Interviewer: The target is Peptidase E from Nonlabens, possibly just one domain of it: MKYLILIVTSSLMLFTLSRKHTKQNDHKYYLSVSNVAYKQRASALQMTSRFFIDDMEDALQDRFGKEVKLDGIKDLKTVNFYLEKYFQSKIEATVDGKELTVNVLGAEFIDDQIVLYIELPVTKMPETIKMKFTALFEVFDDQKNMVHYKINDKRKSMVMTKERPQETLTFS

The starting design is a 66-residue minibinder: MTARQAYPLAFEKLKELGVKLILELNVYKEPDGTWVAEVLGKNENGKLKVIIRKFKDKITIEKEQN

Modelled complex:
């Protein structure tokens, strides 16, 4: 049996997320986690984004109508169409002064999460990225969109919120 | 257990390990029902790779400093 060592230290980001836990009953976490990497062979940023299925369904229903359901894979073409339209409106990425195209390549449903595979074509190693990522902010005030980058052998992270929906990072 | 429940548990353990910054985070369930959080983070000593597993009531933590 491995023991657990309690260390009372935290980053502001970890502490902020933990504080949301101390509220009320089921303590729903409203967050997404995205990992972004530059793939030279693909000439693109490749982004994998994880969202909770029920939260995403709420956002799609808010935008496209209450009949939109994510509880199944039987009509994947329709689901992918809604996801592409949604994410193209919620991701605004500028690399070295050029706005990138957002391509939703597909999605997978894994347990209570939906995993989106997103590609943003870019012709060279990015030096500066401005990212605005507003998914779910229109339905959940407490939503946090965590993004972790691996670009130019540098790793940087950001947490976007409704109050601060965009950030700029340098990887040179 | 769900991914929504797994995230707060992972964050609690990372706080206990002194992780100040998360550089990469993946939370998923293995076929046998084990919840896994794979984390690359930073503590005061530099980069730290952490793997947190929860199977039923057992939690195990593997870590590798820089």
């Amino acid at each position: 049996m491995k023991y657990l060592i309690l260390i009372v230290t935290s980053s502001l980001m970890l502490f902020t997320l933990s504080r949301k836990h101390t509220k009320q009953n089921d303590h729903k976490y409203y967050l997404s986690v995205s990992n972004v990497a530059y793939k030279q062979r693909a000439s693109a940023l490749q982004m994998t984004s994880r969202f909770f299925i029920d939260d995403m369904e709420d956002a799609l229903q808010d935008r496209f109508g209450k009949e939109v359901k994510l509880d199944g894979i039987k009509d994947l073409k329709t689901v992918n169409f809604y996801l592409e339209k949604y994410f193209q409106s919620k991701i605004e990425a500028t690399v070295d002064g050029k706005e990138l195209t957002v391509n939703v390549l597909g999605a997978e449903f894994i347990d209570d999460q939906i995993v989106l595979y997103i590609e943003l074509p870019v012709t060279k190693m990015p030096e500066t990225i401005k990212m605005k990522f507003t998914a779910l902010f229109e339905v959940f005030d407490d939503q946090k969109n965590m993004v972790h980058y691996k670009i130019n052998d540098k790793r940087k992270s950001m947490v976007m919120t409704k109050e601060r929906p965009q950030e700029t990072l340098t990887f040179s | 257990m769900t991914a929504r429940q797994a995230y707060p548990l992972a964050f609690e353990k990372l706080k206990e390990l002194g992780v100040k910054l998360i550089l990469e985070l993946n939370v998923y369930k293995e076929p046998d029902g084990t919840w896994v959080a794979e984390v690359l983070g930073k503590n005061e000593n530099g980069k730290l790779k952490v793997i947190i597993r929860k199977f039923k009531d057992k939690i195990t933590i593997e870590k590798e400093q820089n």

Where do they meet?

Designer: Every structure and outcome here is a model's prediction, with no experiment behind it. The binder uses its first helix and first strand against a set of target strands and nearby loops. On the helix, binder R4 forms salt bridges with target D54 and D55, while binder Y7 lies against target L31, V33 and F52. The strand runs past target V33, N35, H148 and S157. This design is our initial reference, and any favored variant replaces it.

Interviewer: The first round is K20Q/L21N/W35K, in the first two strands. How does it fare?

Designer: It is strongly disfavored by the calculation, and no reliable binding mode emerges. Binder W35 rested against target D111, while binder K20 and L21 had no steady partners. Replacing two hydrophobic residues with polar ones may unsettle the binder's fold, but no one substitution can be blamed.

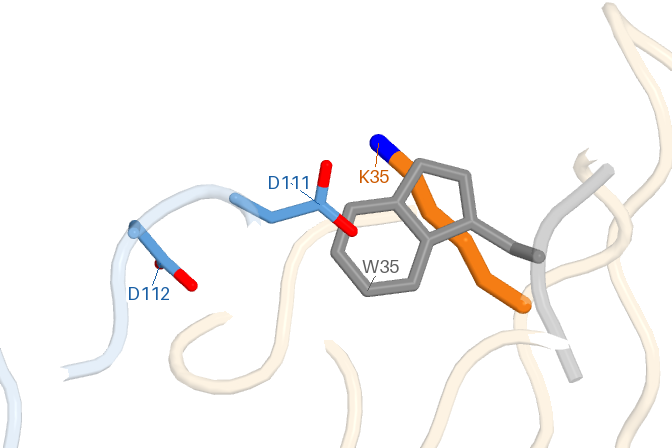
W35K near target D111 and D112, with the old side chain gray, the new one orange and target residues blue. In every panel, a dashed line is a polar contact in that particular model; a bond that most other predictions lack is treated as absent in the text.

Interviewer: What about N26W, in the first strand?

Designer: The calculation disfavors it. The asparagine hydrogen-bonded to target N35; tryptophan instead leans on target N35, T48 and R50, and the binder shifts. The extra surface apparently does not make up for a small polar partner.

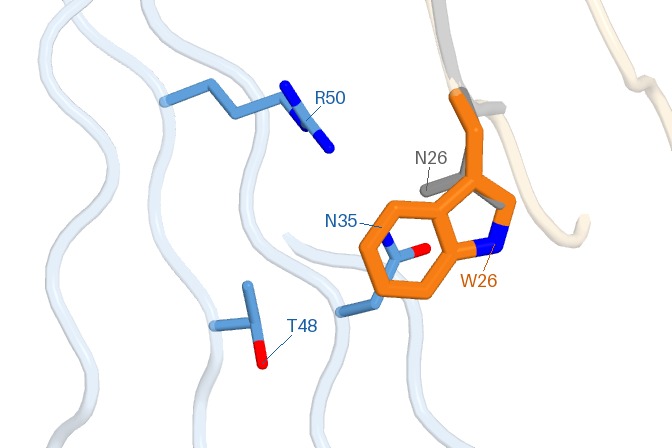
N26W with target N35, T48 and R50.

Interviewer: And N26D?

Designer: That is heavily disfavored. Where asparagine bonded to target N35, the variant cannot be placed with confidence. Aspartate is similar in size, but adds a charge and lacks the amide's hydrogen-bond donor, so size alone seems insufficient here.

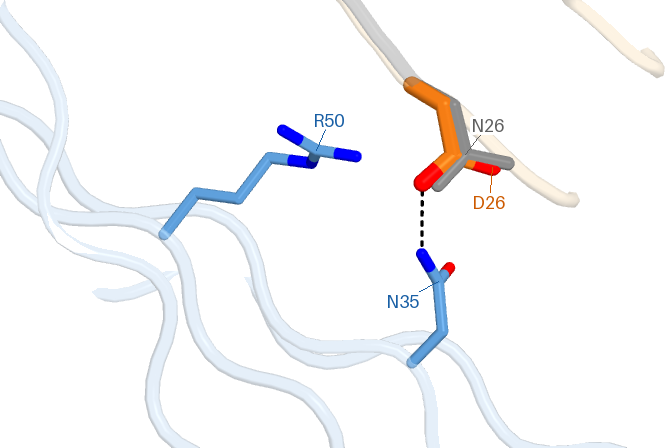
N26D beside target N35 and R50.

Interviewer: What does V27S do, one position along?

Designer: It is disfavored. Valine's backbone hydrogen-bonded to target Q113. Serine reaches that residue with its side chain and bonds to target R50 through its backbone. These reasonable-looking contacts do not explain the result.

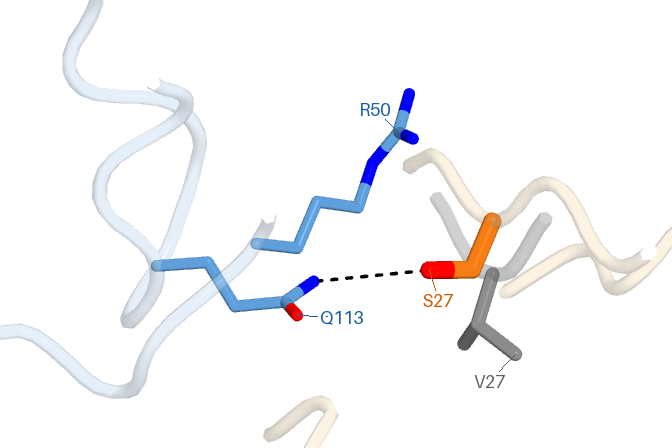
V27S with target R50 and Q113.

Interviewer: How does L25I, in the same strand, compare?

Designer: The calculation favors it, and it becomes the reference. Leucine touched target V33 and made a backbone hydrogen bond to target N35; isoleucine sits against target H148. The backbone bond to that histidine passes from binder I22 to L23, and binder Y7 and V27 lose their bonds to target Q113. Beta-branched residues suit strands, which may help this one settle differently.

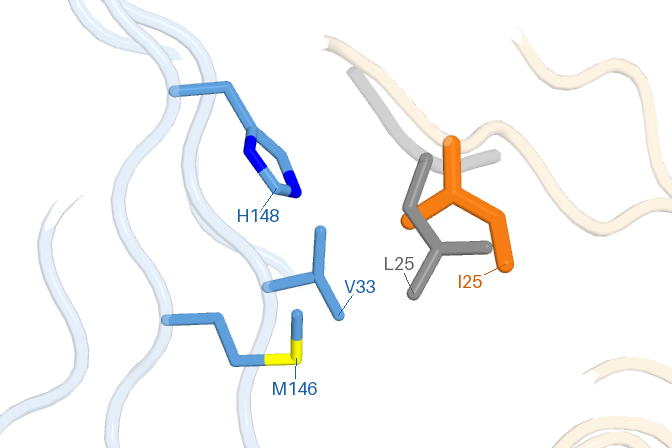
L25I among target V33, M146 and H148.

Interviewer: With I25 in place, what happens to V27S?

Designer: Here it is strongly disfavored. Valine only grazed target Q113, whereas serine hydrogen-bonds to target D111 and D112, with the binder in a different orientation. New hydrogen bonds need not mean a better overall arrangement.

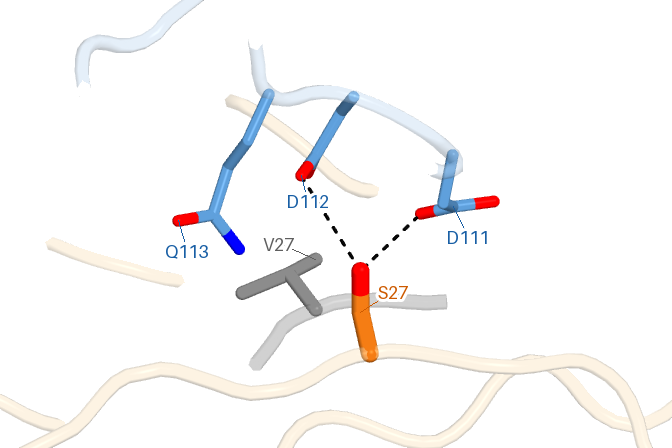
V27S near target D111, D112 and Q113, with the old binder overlaid on the new pose.

Interviewer: And A3I/P8E/V27S, which combines it with two substitutions in the first helix?

Designer: This set is favored by the calculation, and all three enter the reference. The binder docks differently. Its I3 keeps alanine's backbone bond to target D112 and contact with Q113, and adds a backbone bond and packing with target D111. Binder E8 lies against target Y29 as proline did, while binder S27 leaves target Q113 to skim V33, N35 and R50. The larger side chain at position 3 may fit the target loop better. Since serine alone was disfavored, the helix changes presumably matter, but their shares are unknown.

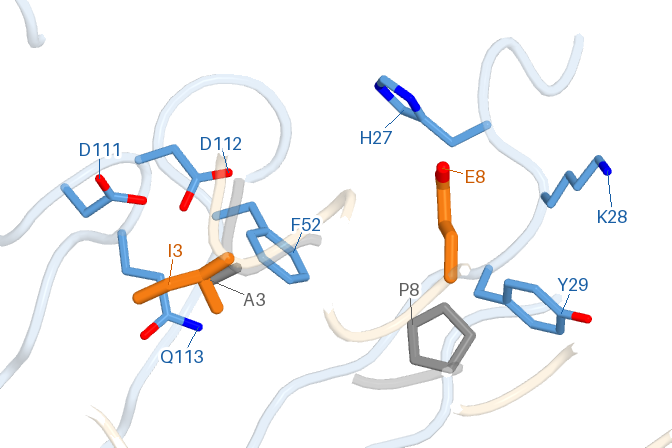
A3I and P8E with target H27, K28, Y29, F52, D111, D112 and Q113.

Interviewer: What comes of F11Y/E24H/K54R, spanning the helix and the first and third strands?

Designer: The calculation disfavors them. In a changed pose, binder residue 11 keeps target Y29 but trades L31 for K28. Binder H24 loses glutamate's contact with target S157, and binder R54 loses lysine's salt bridge to target D111. Any of these losses could contribute.

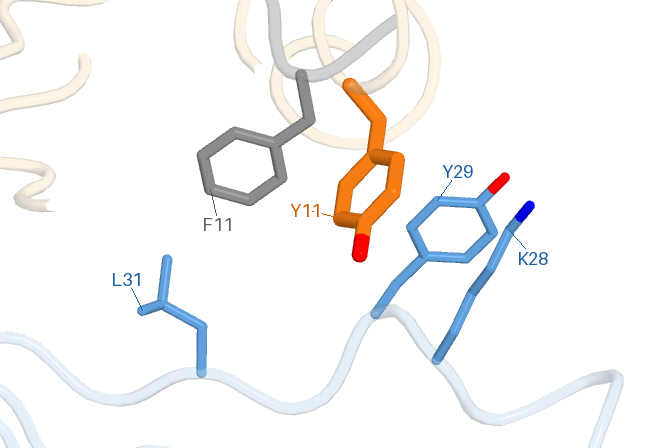
F11Y beside target K28, Y29 and L31.

Interviewer: How about T2Y, in the loop before the helix?

Designer: It is disfavored. Threonine both touched target D112 and hydrogen-bonded to it; tyrosine only touches it. The binder shifts, its I25 gaining a backbone bond to target H148 and its E24 leaving target S157. The ring may hold its hydroxyl too far out for that aspartate.

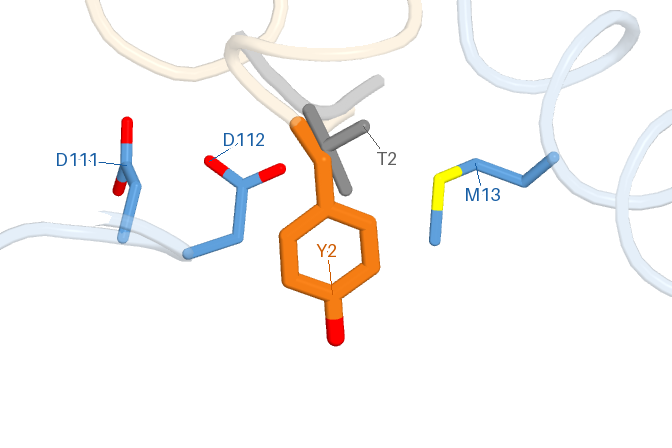
T2Y near target M13, D111 and D112, with the old binder overlaid on the new pose.

Interviewer: And T2N?

Designer: Asparagine is disfavored by a wide margin. It retains both interactions with target D112, so the local contacts do not explain why. Elsewhere, binder Y7 loses target L31 and binder E24 gains target H148. A hydrogen bond at position 2 is evidently not enough.

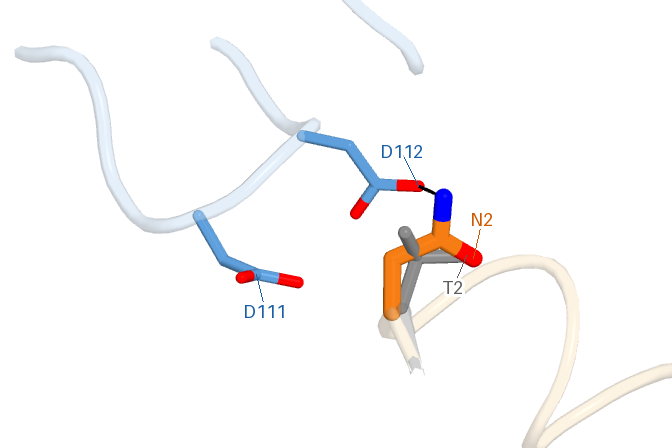
T2N beside target D111 and D112.

Interviewer: What does the round with I3T/E24Y/N26W show?

Designer: The calculation strongly disfavors it. Binder T3 keeps the backbone bonds but exchanges packing against target D111 for a hydrogen bond. Binder residue 24 moves from target S157 to H148, and binder W26 touches target N35 without bonding to it. That echoes N26W alone, though the other substitutions may add to the cost.

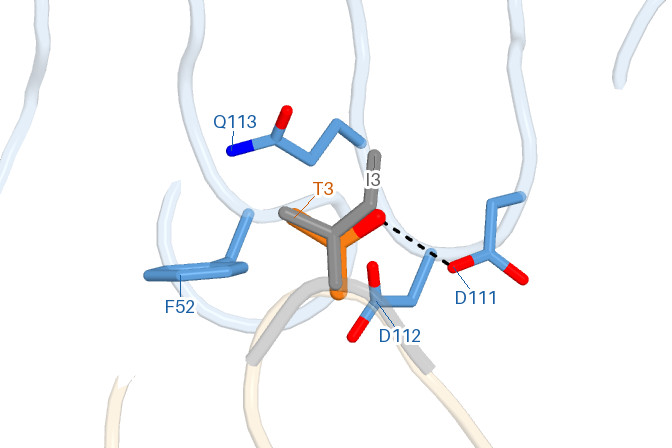
I3T with target F52, D111, D112 and Q113, the old binder overlaid on the new pose.

Interviewer: Where does R4Y/Y7L/N26T land?

Designer: It is heavily disfavored, with no dependable placement on the target. Tyrosine cannot supply the positive charge that binder R4 offered target D54 and D55. Leucine removes the ring that met target L31 and F52, and threonine removes the amide that bonded to target N35. Each is a plausible cause.

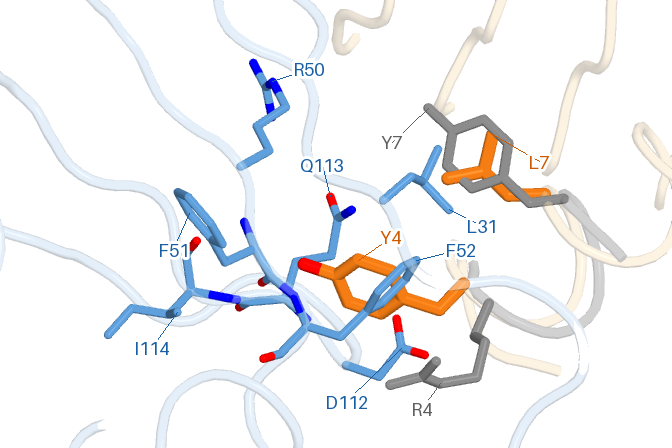
R4Y and Y7L overlaid on the earlier pose, with target L31, R50, F51, F52, D112, Q113 and I114.

Interviewer: And E12W/N26T/S27W?

Designer: This too is strongly disfavored, and its docking is uncertain. In the reference, helix residue E12 hydrogen-bonds to target Y29, binder N26 bonds to target N35, and binder S27 makes only glancing contact. Losing polar partners or crowding the strand with tryptophan could be responsible.

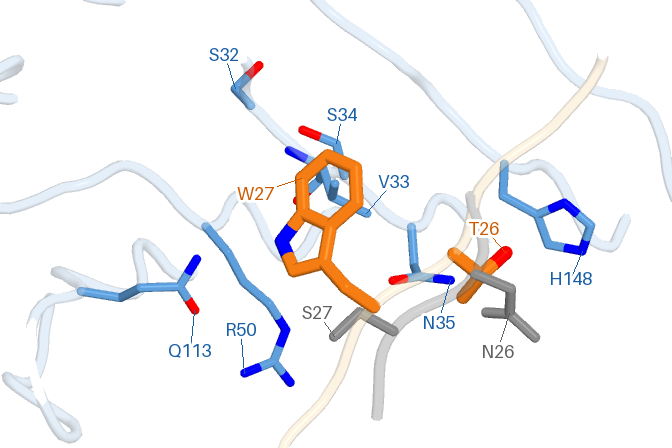
S27W and N26T overlaid on the earlier pose, with target S32, V33, S34, N35, R50, Q113 and H148.

Interviewer: What is the verdict on Y7F/E8R/I25M?

Designer: The calculation disfavors it strongly. The binder adopts another pose, where its F7 keeps target F52 but swaps L31 for D112, and its R8 still meets target Y29. Binder I25 touched target V33 and M146; methionine spreads across target L31, V33, R50, F52 and Q113. That wider reach may reflect a displaced strand more than a better fit.

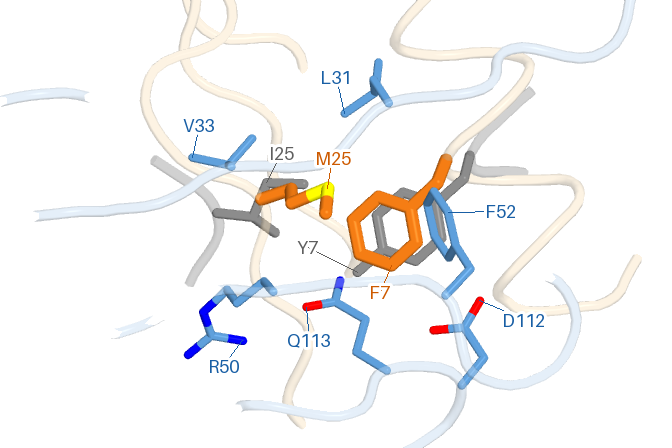
I25M and Y7F with target L31, V33, R50, F52, D112 and Q113, the old binder overlaid on the new pose.

Interviewer: How does F11W/I25Y/Y28Q do?

Designer: It is sharply disfavored, leaving no trustworthy pose. Binder F11 lay against target Y29 and L31, and binder I25 against target V33 and M146, while binder Y28 just brushed target R50. Larger rings at 11 and 25 may overfill those hydrophobic patches.

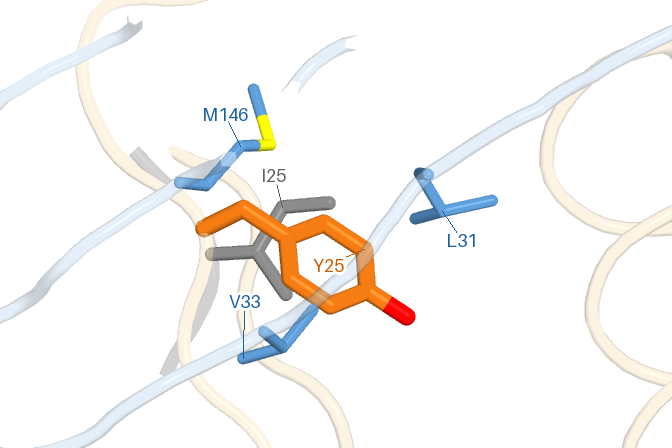
I25Y overlaid on the earlier pose, with target L31, V33 and M146.

Interviewer: What about S27L on its own?

Designer: Leucine is strongly disfavored. It loses even serine's light contacts, and the binder shifts. Binder I25 parts from target V33, binder N26 from target H148, and binder K54 from target D111. In this arrangement, a small residue at 27 may let the strand lie close.

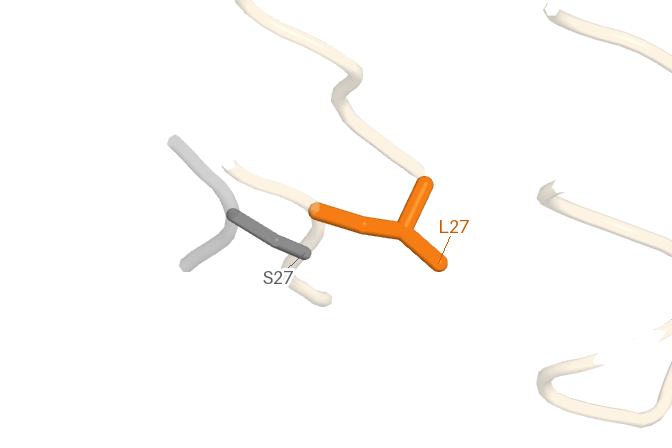
S27L with the old binder overlaid on the new pose and no target residue near enough to draw.

Interviewer: And K29R, farther along that strand?

Designer: It is favored by the calculation and joins the reference. Lysine scarcely reached target I110, whereas arginine rests against it. The charge is unchanged, so the gain may come from the longer side chain and its broad, flat tip.

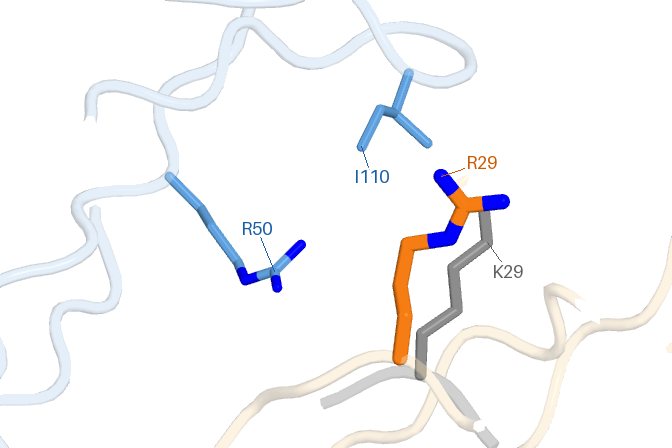
K29R with target R50 and I110.

Interviewer: What follows from I22Q/S27A/Y28L, all in the first strand?

Designer: The calculation heavily disfavors the set. Binder I22 touched target M146, binder S27 now sat against target V33, and binder Y28 grazed target R50; none of their replacements holds a steady contact. Binder T2 and E24 also lose hydrogen bonds to target D112 and S157, respectively. Gains elsewhere, including binder Y7 against target V33, apparently do not compensate.

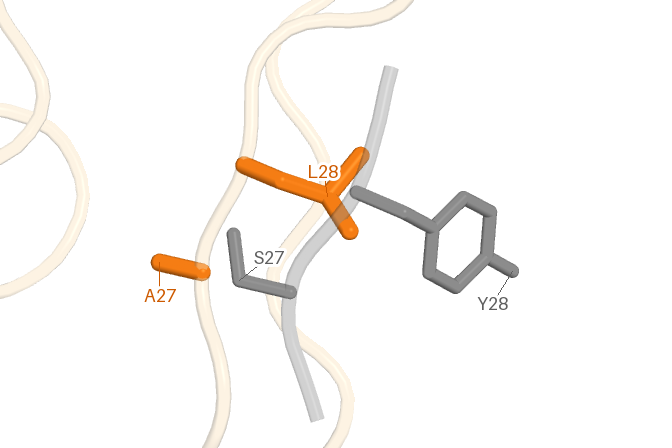
S27A and Y28L with the old binder overlaid on the new pose and no target residue near enough to draw.

Interviewer: And Y7I/S27T/R29K?

Designer: That is strongly disfavored. Binder I7 keeps target F52 but loses L31, binder T27 leaves target V33 for a faint contact with R50, and binder K29 loses target I110. Undoing the favored arginine probably costs something, though this round cannot separate the three.

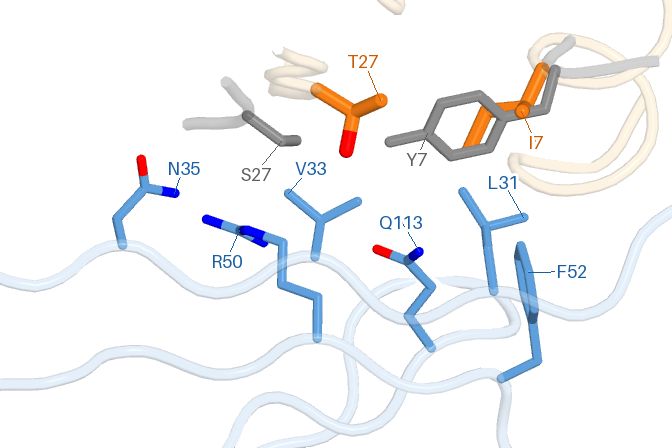
Y7I and S27T with target L31, V33, N35, R50, F52 and Q113.

Interviewer: Which design comes out best overall?

Designer: The one carrying A3I/P8E/L25I/V27S/K29R. The calculation strongly favors it over the start, and its interface is predicted with confidence. Its sequence is: MTIRQAYELAFEKLKELGVKLILEINSYREPDGTWVAEVLGKNENGKLKVIIRKFKDKITIEKEQN

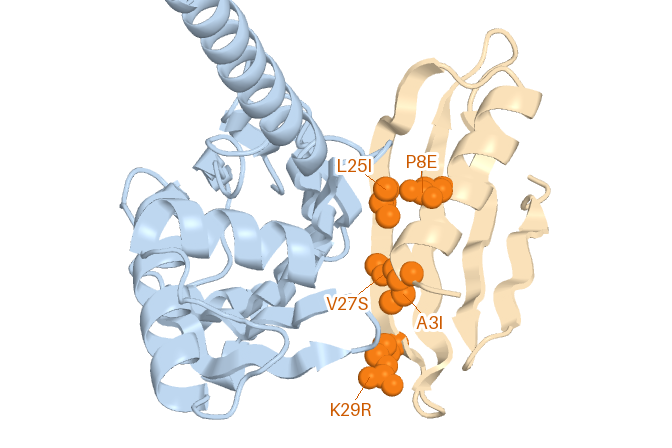
The final complex, with the target pale blue, the binder pale orange and side chains that differ from the start as orange spheres.

Interviewer: So what does this target want from a binder?

Designer: The predictions favor a helix and a strand sharing the interface. At the helix's start, they prefer threonine at binder position 2 beside target D112, with isoleucine at 3 against target D111 and Q113 and arginine at 4 facing target D54 and D55. The binder's aromatic Y7 and F11 cover target Y29, L31 and F52, and its acidic E12 pairs with target K28. Those helix positions changed only in combinations, so their individual importance is inferred.

Along the strand, the predictions favor branched hydrophobic residues, binder I22 and I25, over the patch formed by target V33 and M146. They also favor a neutral amide at 26 for target N35, arginine at 29 against target I110, and a small serine at 27, though only alongside A3I/P8E. Binder E24 and K54 add polar links to target S157 and D111.

They disfavor replacing binder T2 or N26 and enlarging S27, as well as the combinations that alter binder Y7 or put longer side chains at 25. Extra contacts at one position are a poor guide when the rest of the interface moves with them.